User: Which surface does this minibinder cover on its target, a PAS domain-containing protein from Acetobacteraceae?

Target: MTWLPYQRPSSLRALLRTPVLRNLHEAWSGFGSAWHLPTVDQMDAGAPDWDELSLAEVVRHQGSPAFRLVRVGAALSQRAGRPLLEEWIGAAPPHPAEDPLGGAAYAYGRCLATAKPSHEYGHFDFGDGPPLLFERLLLPLGQGLTPTHILCGAVFSGAP

Starting binder: SFRFYIEPYNDDDSSSAEERLKRALRKVELGEMKPIELIENEDIVSALIEVGSTASEETKYQIIEVAKNMGVDPEIIKKVANILFNAR

The predicted pose of the binder on its target:
């Protein structure tokens, strides 16, 4: 689903609307290659502002992946109204991942499975106010072909 | 009201020879497939041949380095390299 439903973007760069996410994607593309994912350390050095970033570790339990937040930017914690650190995207193992909105856990799972960026643009309802327009970029990180972490950049419209 | 604009970036290239080869190598890395399949599986060998005929020498060396870093048996790596560099 797109806000311009009949228009197909030609590339991820053209689809990215926020300069912060464009810059994040450019850094990711610059550190990696077609055959090696950027490392966490490379992105840490290359990402100038962690306020709207978060990092999930891929944790495998009997072959099933789960995603645990191991770094969370201050703006994201503040927006959520709680520390998000050590929380799980979806469900914690050993339980199957469930995502009642069908968005976050699925997007993380797809990013892991494809080892390619995942992009989403839409509205997010925090339940305590008007929905916010948001844009989210997920970037796979690791040393080889298999992601070990997923870096998330999320920007909300109408935020200061 | 909640509304969800999703146009996930899709890899329309999911069937490309490079992507098929990456998927095979990821399975080897995860222990889900034996490394010998890289030179015995018809679909994977077909992907190696196609990559060998279309990719740069740099890409071919990167592929070999990926296999080495996974600890793939050197004899299997040698056969993979022969396929990549002898594609005609």
């Amino acid at each position: 689903m797109t806000w311009l439903p009949y228009q197909r973007p030609s590339s991820l760069r053209a689809l990215l609307r926020t300069p912060v996410l464009r810059n994040l994607h450019e850094a990711w593309s610059g550190f990696g290659s077609a055959w090696h994912l950027p490392t966490v350390d490379q992105m840490d050095a290359g990402a100038p502002d962690w306020d709207e970033l978060s990092l999930a570790e891929v944790v495998r339990h009997q072959g099933s992946p789960a995603f645990r937040l191991v770094r969370v930017g201050a703006a994201l914690s503040q927006r959520a109204g709680r520390p998000l650190l050590e929380e799980w995207i979806g469900a914690a193992p050993p339980h199957p991942a469930e995502d009642p909105l069908g968005g976050a856990a699925y997007a993380y799972g797809r990013c892991l499975a494809t080892a390619k960026p995942s992009h989403e643009y839409g509205h997010f309802d925090f339940g305590d106010g008007p929905p916010l327009l948001f844009e989210r970029l997920l970037l796979p990180l690791g040393q080889g072909l298999t992601p070990t972490h997923i870096l998330c950049g999320a920007v909300f419209s109408g935020a200061p | 009201s909640f509304r969800f604009y999703i146009e996930p970036y899709n890899d329309d290239d999911s069937s490309s020879a490079e992507e098929r080869l990456k998927r095979a190598l990821r399975k080897v890395e995860l222990g889900e497939m034996k490394p010998i399949e890289l030179i015995e599986n018809e679909d994977i060998v077909s992907a190696l041949i196609e990559v060998g005929s279309t990719a740069s020498e740099e890409t071919k060396y990167q592929i070999i380095e990926v296999a080495k870093n996974m600890g793939v048996d050197p004899e299997i790596i040698k056969k993979v390299a022969n396929i990549l560099f002898n594609a005609r």

Expert: The binder's first and fourth helices cover the target's exposed Trp35 and the loop containing Leu145 and Thr146. Its N-terminal segment lies near the target strand around Glu120. All structures and binding effects here are computed, not measured in a laboratory.

User: The first variant combines E19Y and I63V. What do they do?

Expert: Binder Glu19 forms a salt bridge with target Lys116, and binder Ile63 rests against target Trp35. The variant ranks lower than the starting design, which remains the baseline. Val63 still reaches Trp35, but Tyr19 finds no lasting partner. The lost charge pair may be the cost, though the smaller valine could contribute.

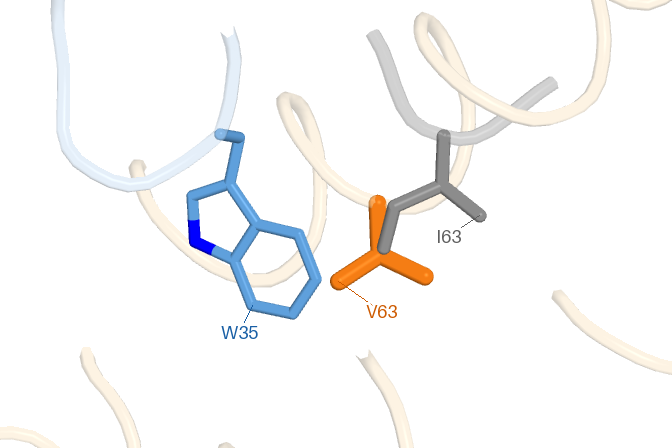
I63V beside target Trp35, with the old side chain gray, the new one orange and target residues blue. Throughout, dashed lines are the polar contacts of just the one model drawn; the text counts only contacts that most of the models share.

User: What about Y5F with Y9F?

Expert: Binder Tyr5 grazes the target from Glu120 to His123, while Tyr9, in the binder's strand, lies against target Ser11 and Leu12. The pair is expected to reduce affinity sharply and is dropped. No reliable binding arrangement emerges. Each change removes only a hydroxyl, so at least one of those groups may matter, but the contacts do not show why.

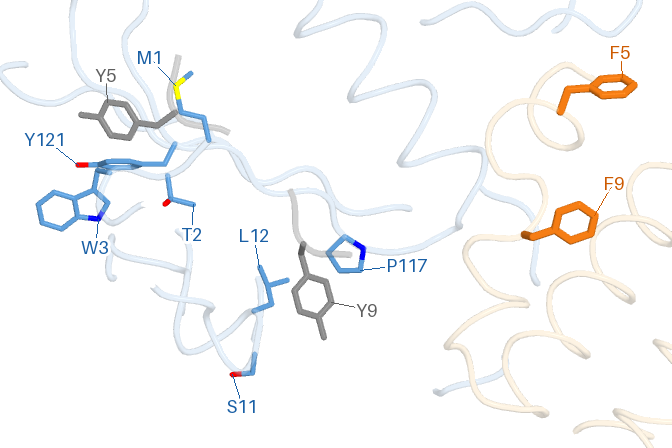
Y9F and Y5F laid onto the earlier pose, near target Ser11, Leu12 and Tyr121.

User: And I6A with R26H?

Expert: Binder Ile6 touches target Glu120, and Arg26, in the first helix, leans on target Leu145. This variant ranks far lower, so the baseline stands. Its placement on the target is uncertain. Both side chains get shorter and may lose their reach, but their effects cannot be separated.

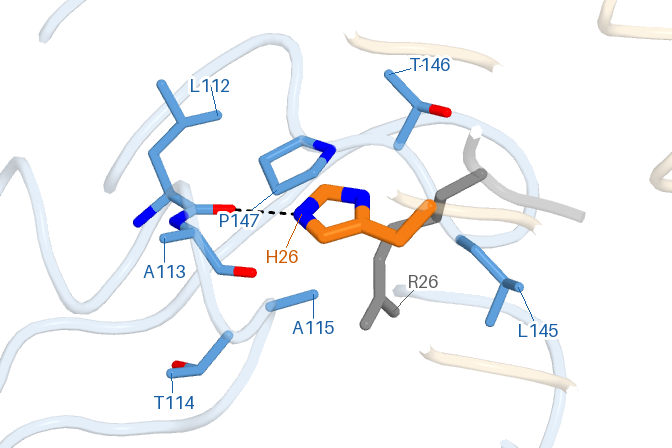
R26H beside target Leu112, Ala113, Leu145 and Thr146.

User: What does K22R do alone?

Expert: Lys22, in the binder's first helix, hydrogen-bonds to the backbone of target Ala34 and lies against Trp35. The variant is predicted to bind more tightly and becomes the baseline. Arg22 contacts target Ala34, Trp35 and Leu145, despite the nearby positive charge of Lys116. Its broad guanidinium group probably helps span the two loops. Binder Glu7 and Tyr9 also gain backbone hydrogen bonds to target Tyr121 and His119, pairing the strands.

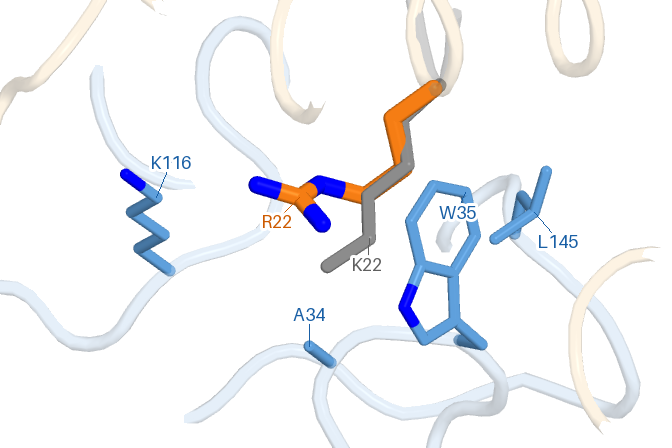
K22R among target Ala34, Trp35, Lys116 and Leu145.

User: How does E7W fare?

Expert: Besides its backbone bond to target Tyr121, binder Glu7 has a salt bridge with target Arg17. Predicted affinity is about the same, and the change is not kept. Trp7 only brushes target Leu15 and His119, which suggests that the salt bridge is dispensable and the large ring adds little.

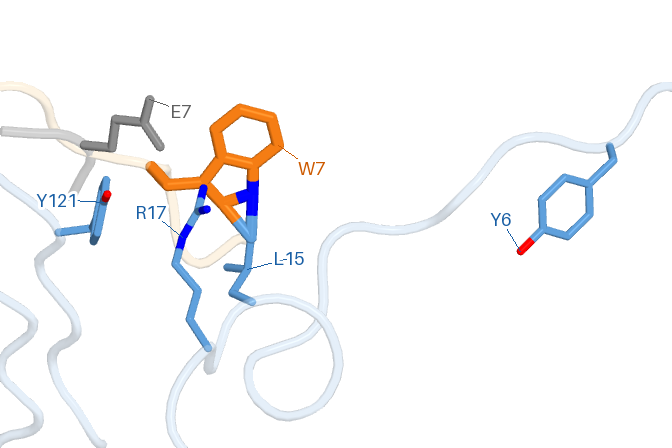
E7W near target Leu15, Arg17 and Tyr121.

User: Suppose E7W comes with Y9M?

Expert: Binder Glu7 starts with those same contacts. Tyr9 sits against target Ser11, Leu12 and Leu15, with its backbone bonded to His119. The combination is predicted to bind far more weakly and is set aside. It has no dependable pose. Since E7W alone is neutral, Y9M is the likely cause, at least in this pairing. A flexible methionine may be a poor substitute for a flat ring on that patch.

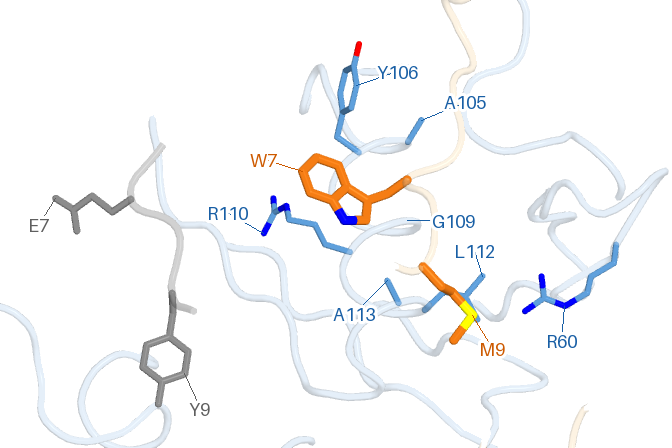
Y9M and E7W laid onto the earlier pose, with target Arg60, Tyr106 and Arg110.

User: What happens with L30E and Q62E?

Expert: Binder Leu30 touches target Thr146, and Gln62, in the fourth helix, touches target Trp35. Together the changes are expected to enhance affinity, and both enter the baseline. Glu30 keeps its contact and adds a salt bridge with target Arg60. Glu62 stays against Trp35 and hydrogen-bonds to target Ser33 and His36. Each carboxylate finds polar partners, so either could account for the gain.

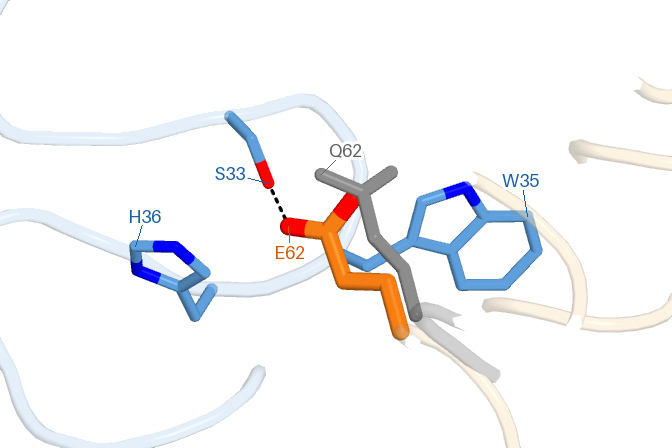
Q62E beside target Ser33, Trp35 and His36.

User: How about Y9N with I63M?

Expert: Binder Tyr9 now lies against target Leu12, Leu15 and His119, and binder Ile63 against target Trp35. The variant ranks much lower and is discarded. No convincing complex is predicted. Small, polar asparagine would cover the leucines poorly, consistent with the other Tyr9 replacements, although Met63 may share the blame.

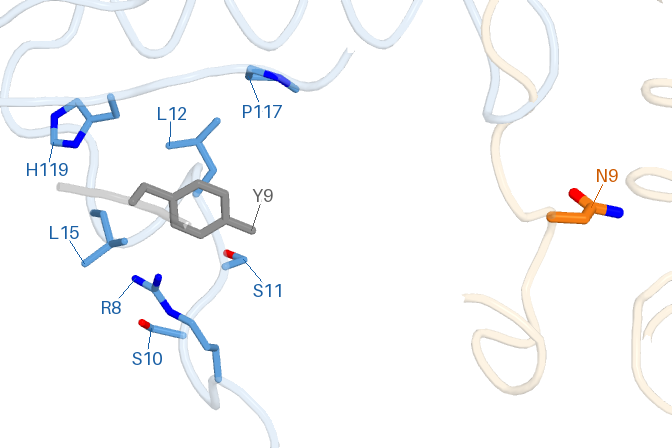
Y9N laid onto the earlier pose, near target Leu12, Leu15 and His119.

User: What do E18R and T59E bring?

Expert: Binder Glu18 and Thr59 both contact target Trp35, from the first and fourth helices respectively. This variant ranks higher, making it the new baseline. Both new residues still touch the tryptophan, and Glu59 adds a hydrogen bond to it. That bond is a plausible source of the gain, though Arg18 arrives at the same time.

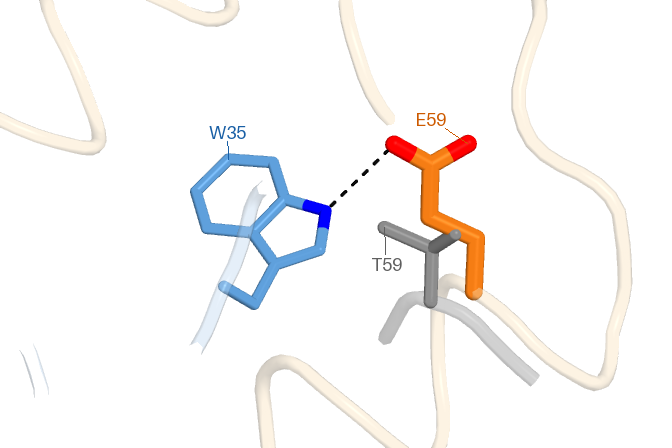
T59E beside target Trp35.

User: And I6V with R26K?

Expert: Binder Ile6 now contacts target Leu15 and Tyr121. Binder Arg26 hydrogen-bonds to the backbones of target Leu112 and Ala113 and rests on Leu145 and Thr146, close to the like charge of Arg60. The ranking is essentially unchanged, and so is the baseline. Val6 only skims Tyr121, while Lys26 preserves both backbone bonds and touches Ala115 and Leu145. A long, positive donor appears sufficient to reach the carbonyls at the end of this target helix.

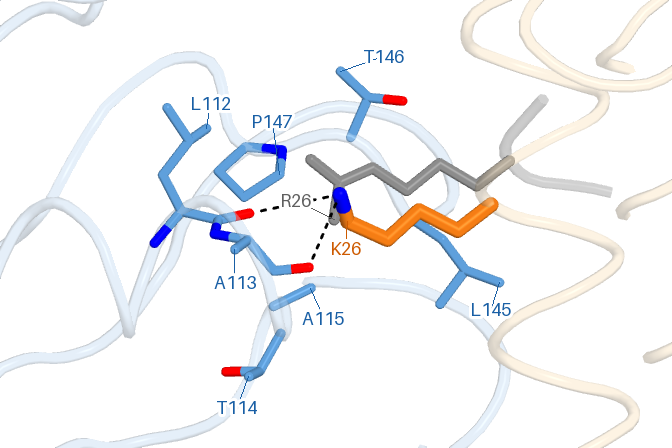
R26K among target Leu112, Ala113, Ala115 and Leu145.

User: What follows from P8S and N10M?

Expert: Binder Pro8 touches target Ser118, and binder Asn10 has only slight contact with target Arg110 and Lys116. Expected affinity stays roughly level, so neither is adopted. Met10 settles against Arg110, while Ser8 just grazes target His119 and Glu120. These positions may be tolerant, or a gain may offset a loss.

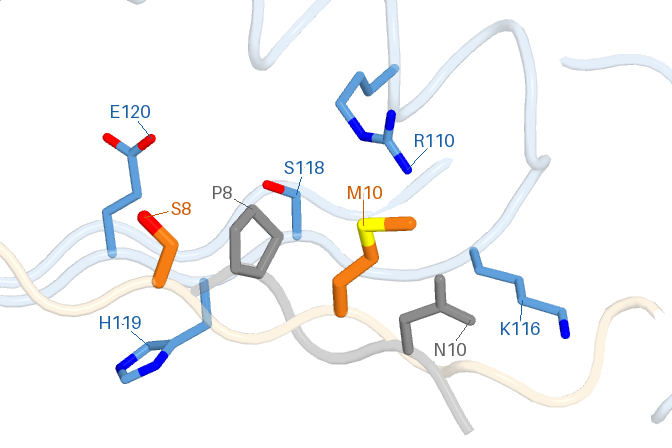
P8S and N10M near target Arg110, Lys116, Ser118, His119 and Glu120.

User: How do Y5L and E30P compare?

Expert: In this baseline, binder Tyr5 has a backbone hydrogen bond with target Tyr121, and binder Glu30 touches target Thr146. A large reduction in affinity is expected, and the baseline holds. Leu5 contacts target Glu120 instead, and Pro30 has no stable contact. Binder Glu29 also loses its hold on target Gly144, Leu145 and Thr146. Proline lacks a backbone NH and may distort the first helix, though the lost bond at position 5 could matter too.

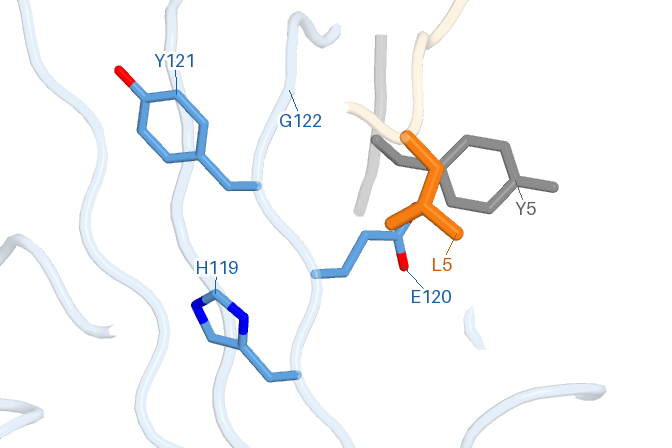
Y5L beside target His119, Glu120, Tyr121 and Gly122.

User: What does E59K do by itself?

Expert: Binder Glu59 lies against target Trp35 and hydrogen-bonds to it. With lysine, the design is predicted to bind more weakly, so glutamate stays. Lys59 loses both interactions and merely brushes target Ser33. A carboxylate can accept a hydrogen bond from the indole NH and lysine's ammonium group cannot, which probably explains the preference.

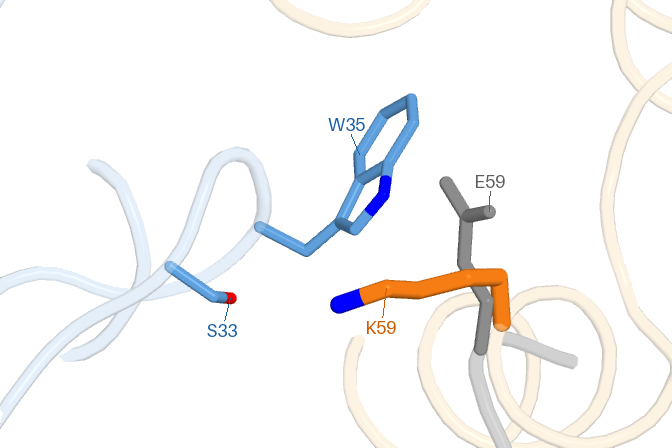
E59K near target Ser33 and Trp35.

User: What about R18T with V66L?

Expert: Binder Arg18 touches target Trp35, and Val66, in the fourth helix, touches target Leu145. Tighter binding is predicted, and both changes are carried forward. Thr18 keeps the tryptophan contact, while Leu66 reaches target Gly144 as well as Leu145. The longer hydrophobic side chain may fit this loop more fully, but its share of the gain is not isolated.

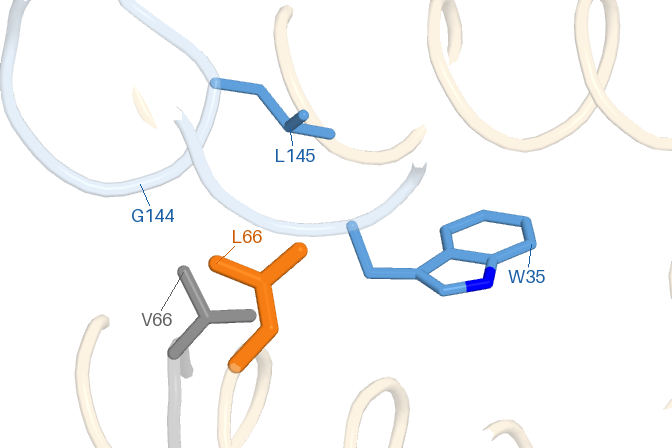
V66L with target Trp35, Gly144 and Leu145.

User: And S1K with F2M?

Expert: Binder Ser1 lightly touches target Phe124 and Asp125, and binder Phe2 rests on Asp125 with a backbone hydrogen bond. The variant ranks about level with the baseline, which is retained. Lys1 makes only glancing contact, and Met2 shifts onto target Phe124 and Phe126. The binder's tip seems able to trade one contact for another.

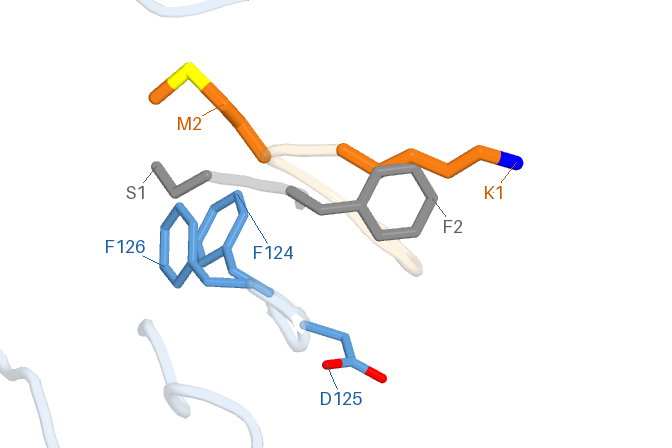
F2M and S1K near target Phe124, Asp125 and Phe126.

User: What happens when E7I joins R26H?

Expert: Binder Glu7 pairs its backbone with target Tyr121. Binder Arg26 bonds to the backbones of target Leu112 and Ala113 and lies against Leu145 and Pro147. The pair is expected to reduce affinity and is not kept. Ile7 loses the strand bond and only grazes target Leu15. His26 bonds to the backbones of Ala113 and Leu145 but no longer to Leu112. Since position 7 tolerates tryptophan and position 26 tolerates lysine, histidine's shorter reach is a reasonable suspect, though unproven.

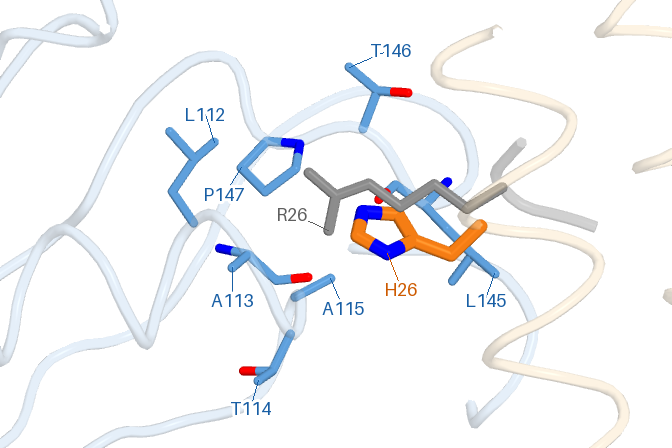
R26H among target Leu112, Ala113, Leu145 and Pro147.

User: Which design comes out best overall?

Expert: The current baseline, which differs from the start by E18T, K22R, L30E, T59E, Q62E and V66L. It ranks far higher than the starting design, and its interface is predicted with confidence.

Final binder: SFRFYIEPYNDDDSSSATERLRRALRKVEEGEMKPIELIENEDIVSALIEVGSTASEEEKYEIIELAKNMGVDPEIIKKVANILFNAR

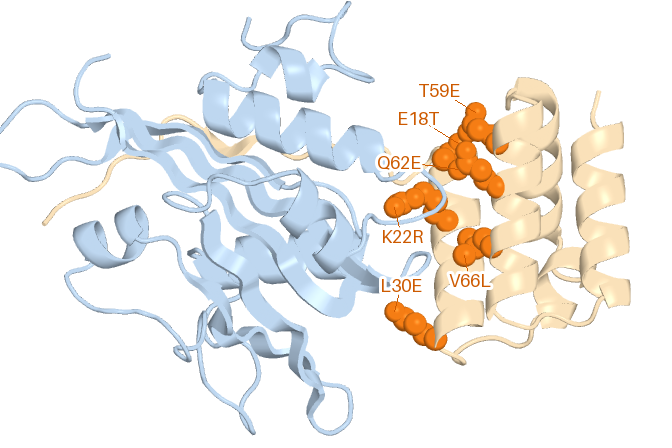
The final complex, with the target pale blue, the binder pale orange and side chains that differ from the start as orange spheres.

User: So what does this target want from a binder?

Expert: The predictions favor enclosing target Trp35 with hydrophobic residues, such as binder Leu21, Leu25, Val51 and Ile63, and adding glutamates at 59 and 62 to hydrogen-bond with Trp35 and Ser33. Arginine at binder position 22 links that site to target Leu145, which the best design also covers with Leu66. Position 26 suits arginine or lysine, reaching the backbone of target Leu112 and Ala113. Binder Glu29 and Glu30 hold target Thr146, and binder Glu19 pairs with target Lys116.

Along the target strand, the predictions favor backbone pairing and a tyrosine at binder position 9 over target Leu12 and Leu15. Binder positions 1, 2, 8 and 10 look more forgiving. Avoid lysine at 59 and replacements of Tyr9. On evidence from paired changes only, be wary of replacing Tyr5 or Glu19, or of placing histidine at 26 or proline at 30.